A minibinder for a dATP/dGTP diphosphohydrolase N-terminal domain-containing protein

The surface this binder covers is a mostly helical patch of hydrophobic side chains, with polar and charged residues alongside them and on nearby loops. It belongs to the target, a dATP/dGTP diphosphohydrolase N-terminal domain-containing protein. Nothing here is measured; all structures and effects on binding are a model's predictions.

Target sequence: MSELPVDAKERKAIPLASGVLDYFTAALIEIAKVSKAGNDQHNPGQPLHWARGKSTDHSDTMLRHFVERGTVDTDGIRHSAKMAWRALALLQEELEAAGAPVSRGSRVTTTGEKKSA

Starting binder sequence: SVNMDPVAVFVLGAALGEVRDPEVRKEVIRLHEQMVEAMNNGDMKRAKQVLAQLLQVLKENRERQAAEAQ

A model of the two together, with the target as the first chain:
Amino acid sequence: MSELPVDAKERKAIPLASGVLDYFTAALIEIAKVSKAGNDQHNPGQPLHWARGKSTDHSDTMLRHFVERGTVDTDGIRHSAKMAWRALALLQEELEAAGAPVSRGSRVTTTGEKKSA
Amino acid sequence: SVNMDPVAVFVLGAALGEVRDPEVRKEVIRLHEQMVEAMNNGDMKRAKQVLAQLLQVLKENRERQAAEAQ
């Protein structure tokens, strides 16, 4: 089960705010910039979403950013932020393959929301 | 070589996740270790050269695995 439970006691065992948001605020802000830049590039004019591709290049891309960690890419975003985004993407896809629901950010185009194409 | 660098171990694991052939896995591990060693020595030109070799190995492996699936 990879969604937050409705029960308050169960949620306390998964301290998302204090254990993730508070630990990694600056890093999460940078990762959010990666998401926005990717959406602006690949889904211009559309609401923010993660368009799942058939690409097998997560590991390639993560390796490229890993080698250049500590520096800023040509688009002004840190390589480490892009690497971290890919690490989260790999974990998310792994959890989905193990039975977690497809993330909400990937379901926007598949949830029946109407878009002019 | 880099022992106990969790980022390097994670990145290696991500690459190995797509590789089934034991000989290709050995080559990926070897190149990754050389890449990390070059990074640790500050030799970024060599690190990028080894990265290119590693990406080529992964590309050829994907092509072979795709051909085998037909």

The binder has 70 residues and meets the target with three helices and a loop. Each mutant makes one swap in the best design so far and is compared with it.

Is swapping the binder's Arg62 to Lys, in helix 3, an improvement for binding the target?

Prediction: No, it's a step backward. Arg62 forms a salt bridge with the target's Asp60, rests against its Thr56 and hydrogen-bonds to that residue's backbone. With lysine, the binder cannot be placed reliably, which suggests that positive charge alone is no substitute for arginine's longer, forked side chain. Arg62 stays.

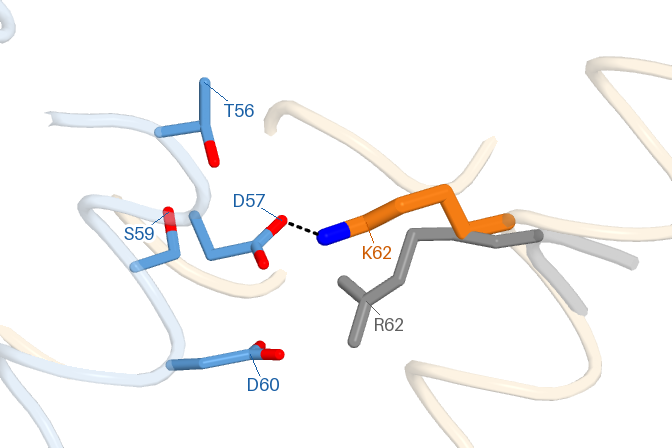
Arg62 to Lys, with the old side chain gray, the new one orange, and the target's Thr56, Asp57, Ser59 and Asp60 blue. Dashes in these pictures mark polar contacts in a single prediction; the description keeps to bonds found in a majority of the models.

In what direction, if any, would swapping the binder's Ala14 to Met, in helix 1, move binding?

Prediction: No direction; it stays about level. Alanine only grazes the target's Ser59, Met62 and Leu90, whereas methionine reaches far enough to settle against the last two. The contacts do not explain why this brings no gain, and the swap is not carried forward.

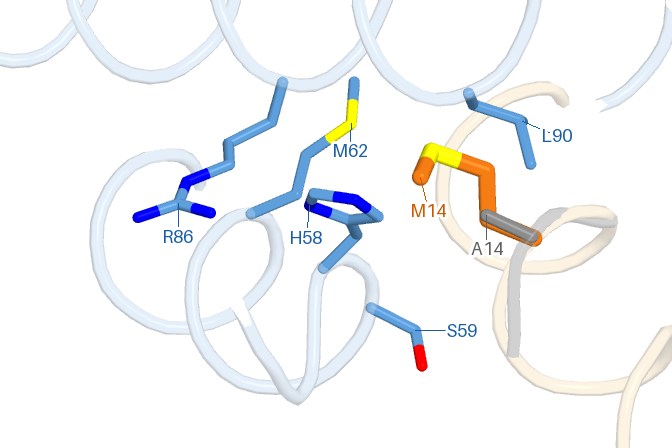
Ala14 to Met, with the target's His58, Ser59, Met62, Arg86 and Leu90.

Does swapping the binder's Met39 to Tyr, in helix 2, improve or worsen binding?

Prediction: It worsens it. Met39 lies against the target's Phe66 and Val67, and the tyrosine mutant yields no trustworthy complex. A flexible chain may follow this hydrophobic surface better than a rigid ring with a polar tip. Met39 stays.

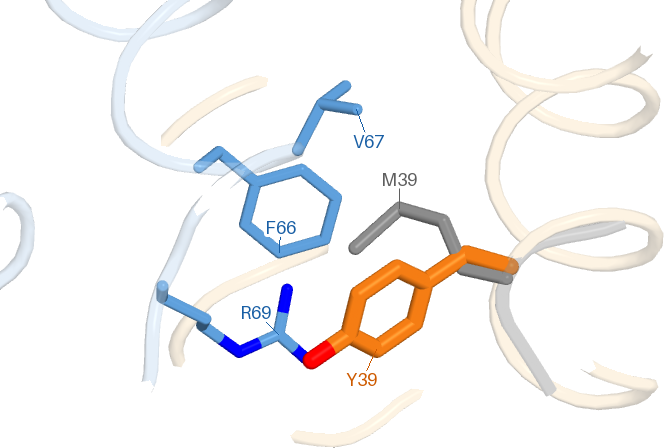
Met39 to Tyr, with the target's Phe66, Val67 and Arg69.

Is swapping the binder's Ala47 to Met, in helix 3, likely to hurt the interaction?

Prediction: Yes, it likely hurts it. Ala47 just brushes the target's Val67, and with methionine the binder's position becomes uncertain. There may be too little room here for a long side chain, so alanine remains.

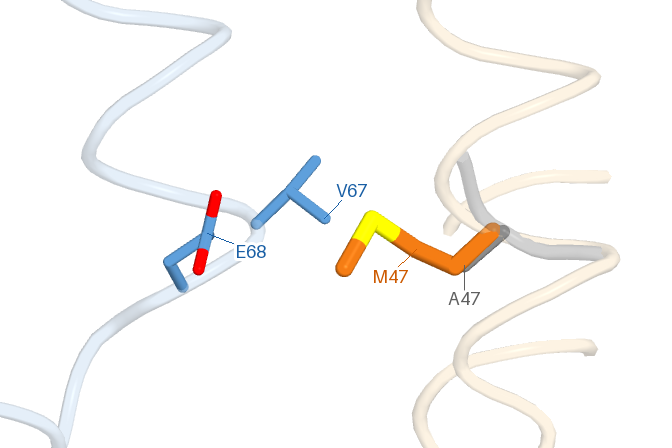
Ala47 to Met, laid onto the earlier design's pose, with the target's Val67 and Glu68.

Is swapping the binder's Phe10 to Asp, in helix 1, an improvement over the best design so far?

Prediction: No, it's a step backward. The ring sits against the target's Met62 and Ala87, while the mutant has no dependable bound arrangement. Aspartate probably both removes hydrophobic cover and brings a charge to a nonpolar spot. Phe10 stays.

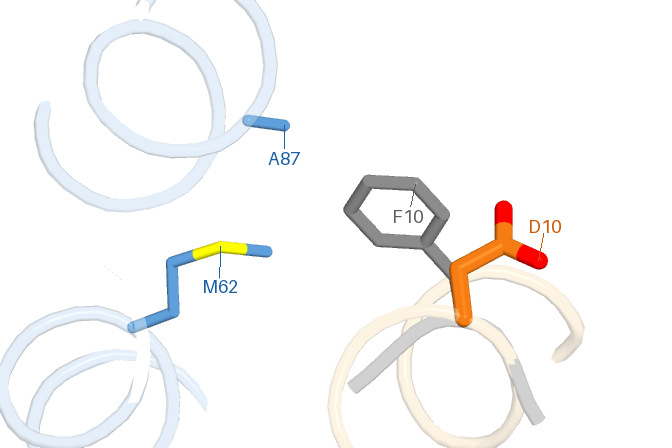
Phe10 to Asp, with the target's Met62 and Ala87.

In what direction, if any, would swapping the binder's His32 to Phe, in helix 2, move binding?

Prediction: Upward. Histidine hardly reaches the target's Leu63 and Phe66, but phenylalanine presses on both. A larger, nonpolar ring seems to suit these hydrophobic partners, enough to outweigh a lost hydrogen bond between the binder's Glu18 and the target's Ser59. This mutant becomes the best design so far.

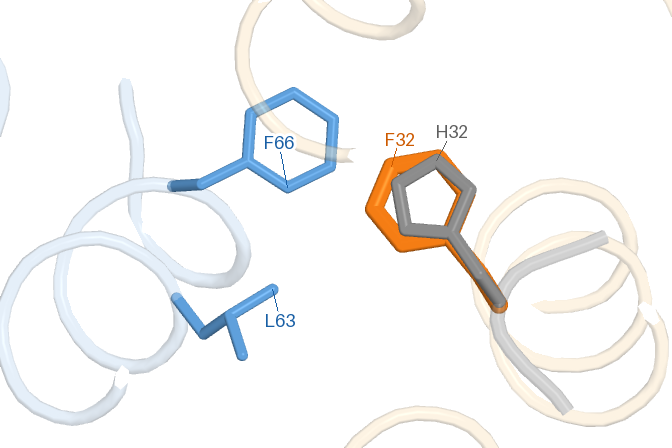
His32 to Phe, with the target's Leu63 and Phe66.

Does swapping the binder's Val9 to Lys, in helix 1, improve or worsen binding?

Prediction: It improves it. Neither side chain touches the target consistently, so contacts do not explain the gain. Lysine generally suits helices and exposure to water better than valine, which might help the binder hold its shape. Lys9 is carried forward with Phe32.

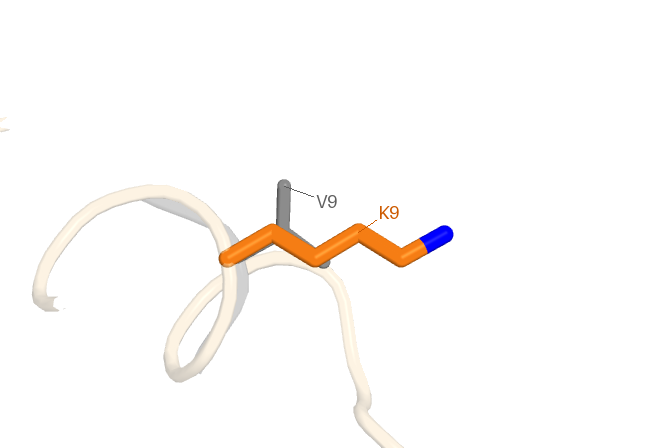
Val9 to Lys, with no target residue close enough to be drawn.

Is swapping the binder's Asp5 to Lys, in the loop before helix 1, likely to hurt the interaction?

Prediction: Yes, it likely hurts it. Asp5 makes a salt bridge with the target's Arg69. Lysine finds no lasting partner, perhaps because the two positive charges repel, and the binder's Val7 also comes away from the target's Met83. Asp5 stays.

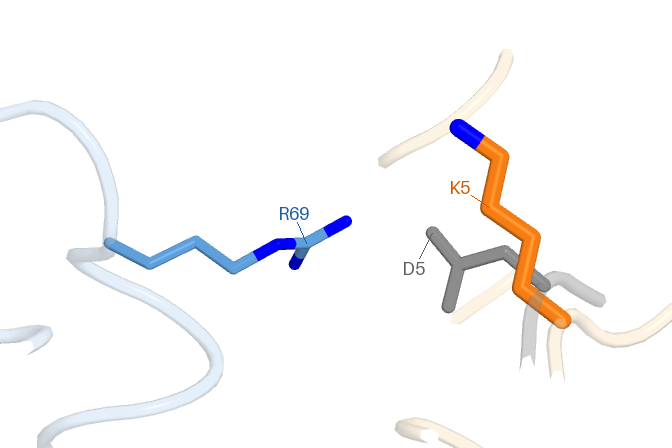
Asp5 to Lys, with the target's Arg69.

Is swapping the binder's Leu55 to Met, in helix 3, an improvement for binding?

Prediction: No, it's a step backward. In the best design so far, Leu55 nestles against the target's Asp60, Leu63 and Arg64. Methionine keeps the two charged neighbors but loses Leu63, suggesting that leucine's branched shape matters as well as its hydrophobicity. Leu55 stays.

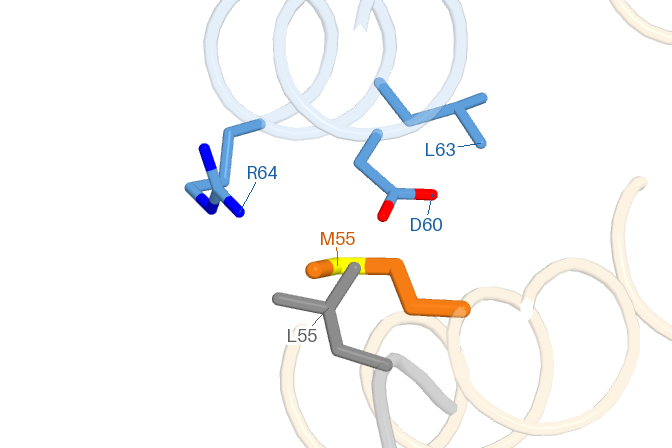
Leu55 to Met, with the target's Asp60, Leu63 and Arg64.

In what direction, if any, would swapping the binder's Phe32 to Leu, in helix 2, move binding?

Prediction: Downward. Phenylalanine covers the target's Leu63 and Phe66, while leucine merely skims Leu63. Since histidine also falls short, the position appears to need a side chain that is both large and nonpolar. Phe32 stays.

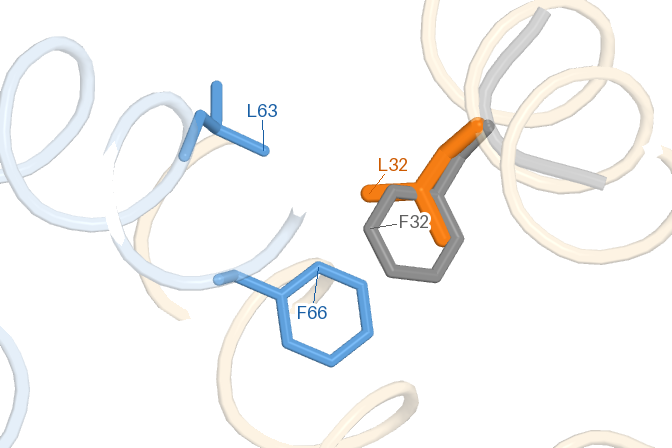
Phe32 to Leu, with the target's Leu63 and Phe66.

Does swapping the binder's Leu55 to Asn, in helix 3, improve or worsen binding?

Prediction: It worsens it. Of leucine's target partners, asparagine loses Arg64 and only grazes Asp60 and Leu63. Elsewhere, the binder's Val11 parts from the target's Leu63, its Arg62 stops resting on the target's Thr56, and its Lys48 loses a salt bridge to the target's Glu68. Asparagine is branched too, but probably too small and polar to seat the helix. Leucine is kept.

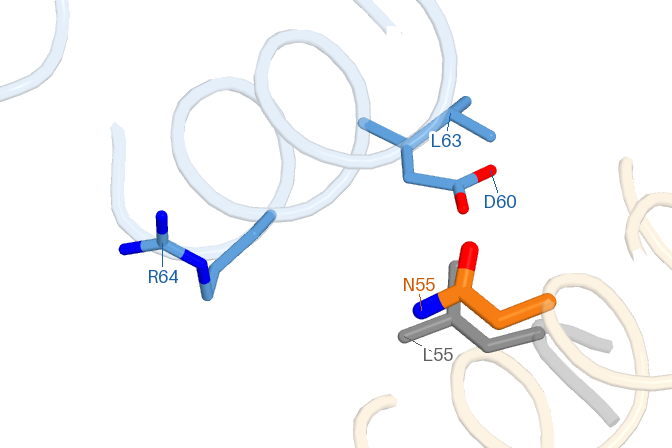
Leu55 to Asn, with the target's Asp60, Leu63 and Arg64.

Is swapping the binder's Leu51 to Arg, in helix 3, likely to hurt the interaction?

Prediction: Yes, it likely hurts it. Leucine lies across the target's Leu63, Arg64 and Val67. Arginine keeps the last two, hydrogen-bonds to the Arg64 backbone and forms a salt bridge with the target's Glu68, but the binder's Lys48 loses its own bridge to that residue. The swap thus seems to give up hydrophobic contact with Leu63 largely to exchange one charge pair for another. Leu51 stays.

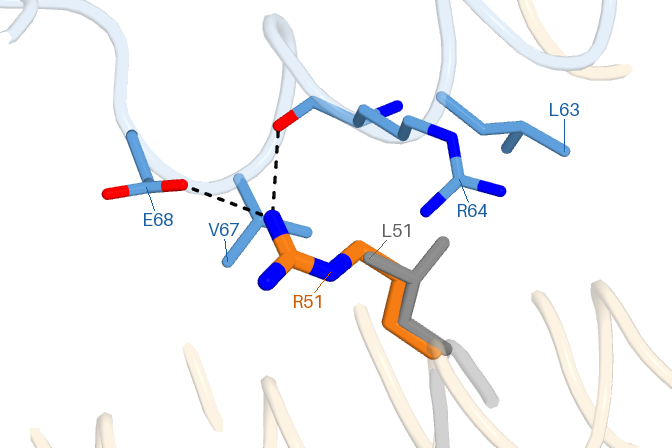
Leu51 to Arg, with the target's Leu63, Arg64, Val67 and Glu68.

Is swapping the binder's Arg62 to His, in helix 3, an improvement over the best design so far?

Prediction: No, it's a step backward. Histidine still leans on the target's Thr56 but lacks the hydrogen bond to its backbone and the salt bridge to the target's Asp60, probably because it is shorter and mostly uncharged. The binder's Ala14 gains a backbone hydrogen bond to the target's Ser59, while the binder's Leu55 leaves the target's Leu63. Arginine is kept.

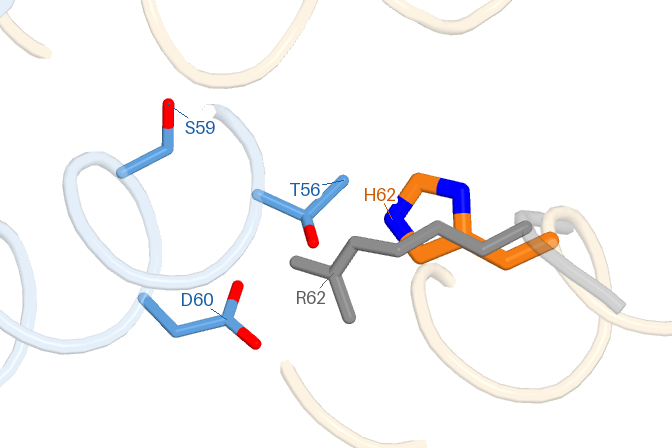
Arg62 to His, with the target's Thr56, Ser59 and Asp60.

In what direction, if any, would swapping the binder's Arg62 to Gln, in helix 3, move binding?

Prediction: Downward. Neutral glutamine also stays against the target's Thr56 while losing both the hydrogen bond and the salt bridge. Taken with lysine and histidine, this suggests that the site favors arginine's combination of charge, reach and hydrogen-bond donors. Arg62 stays.

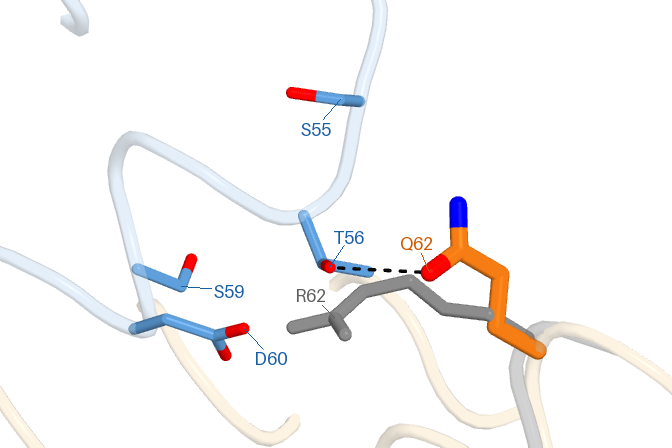
Arg62 to Gln, with the target's Ser55, Thr56, Ser59 and Asp60.

Does swapping the binder's Ala14 to Met, in helix 1 of the best design so far, improve or worsen binding?

Prediction: It improves it greatly. Where alanine only skims the target's Ser59, Met62 and Leu90, methionine fits against the target's Met62, Ala87 and Leu90. Filling this nonpolar patch apparently outweighs the losses: the binder's Val7 leaves the target's Phe66 and Met83, and the binder's Phe10 leaves the target's Met62.

The same swap is neutral in the starting design, where it misses Ala87. The binder's Phe32 and Lys9 may change how helix 1 sits, though neither can be singled out. This mutant becomes the best design so far.

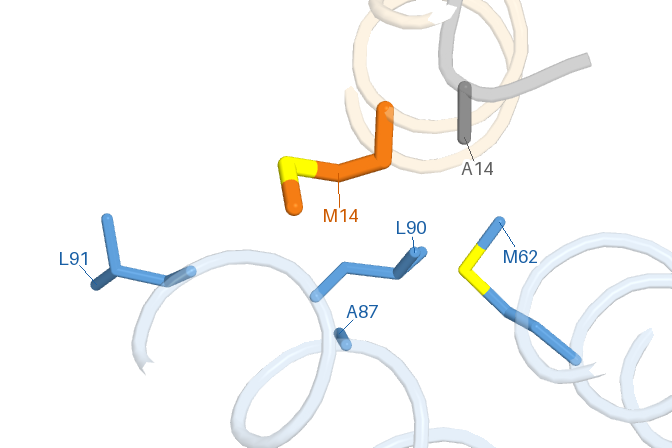
Ala14 to Met, with the target's Met62, Ala87, Leu90 and Leu91.

Is swapping the binder's Lys48 to Tyr, in helix 3, likely to hurt the interaction?

Prediction: No, it probably stays the same. Tyrosine replaces the salt bridge to the target's Glu68 with a hydrogen bond and lies against the target's Val67 and Glu68, while the binder's Met44 loses touch with Val67. The gains and losses plausibly cancel. Lys48 stays.

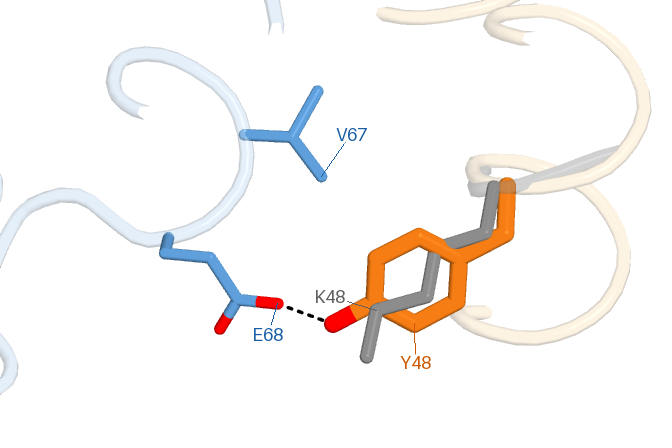
Lys48 to Tyr, with the target's Val67 and Glu68.

Is swapping the binder's Glu18 to Arg, in helix 1, an improvement for binding?

Prediction: No, it's a large step backward. In the best design so far, Glu18 again hydrogen-bonds to the target's Ser59, whereas arginine holds no stable contact. The binder's Met14 loses the target's Ala87, although the binder's Phe10 and Val11 regain the target's Met62 and Leu63, respectively. Helix 1 may shift and spoil the methionine's fit; the hydrogen bond alone seems too little to explain the drop, since His32 to Phe improves despite losing it. Glu18 stays.

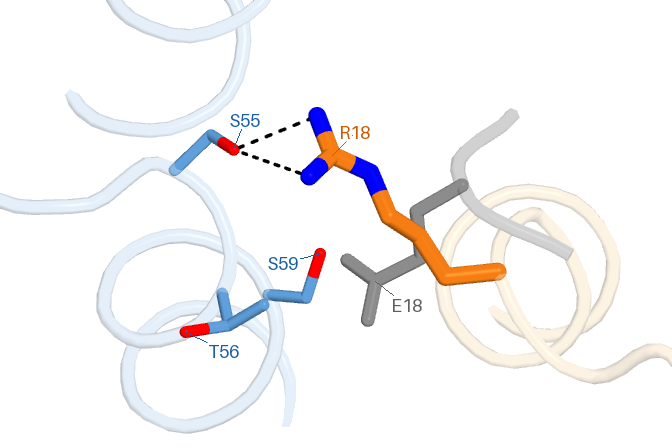
Glu18 to Arg, with the target's Ser55, Thr56 and Ser59.

The best design overall carries Val9 to Lys, Ala14 to Met and His32 to Phe. It is predicted to bind far better than the starting design, and its interface is modelled with confidence.

Final binder sequence: SVNMDPVAKFVLGMALGEVRDPEVRKEVIRLFEQMVEAMNNGDMKRAKQVLAQLLQVLKENRERQAAEAQ

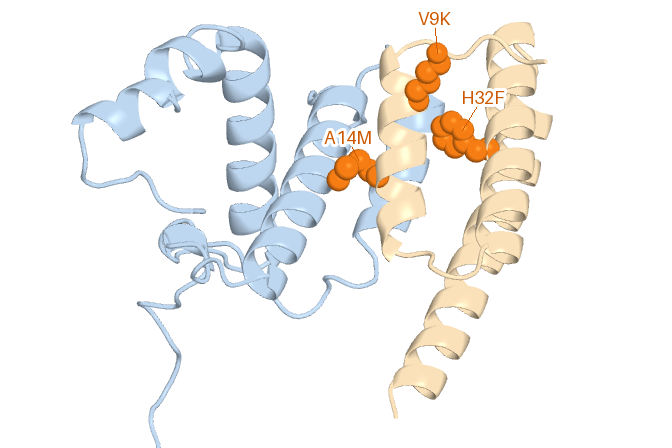
The whole final complex, with the target pale blue, the binder pale orange and the side chains that differ from the start as orange spheres.

The predictions favor a binder that covers the target's Leu63, Phe66 and Val67 with closely fitting hydrophobic side chains: a large nonpolar ring at binder position 32, methionine at 39 and leucines at 51 and 55. The binder's Ala8, Val11, Met35, Val36, Met44 and Leu54 share this surface but are untested. Over the target's Met62, Ala87 and Leu90, the favored binder residues are Phe10 and Met14, the latter helping in the design that already has Phe32 and Lys9. Lys9 is favored without any steady contact.

Around this core, the predictions favor the binder's Asp5 opposite the target's Arg69, its Glu18 opposite the target's Ser59, and its Arg62 opposite the target's Asp60. Binder position 48 accepts lysine or tyrosine. In the binder, they argue against reversing the charge at 5 or 18, putting polar or charged groups at 10, 51 or 55, adding bulk at 39 or 47, and assuming that similar residues are interchangeable at 32, 55 or 62.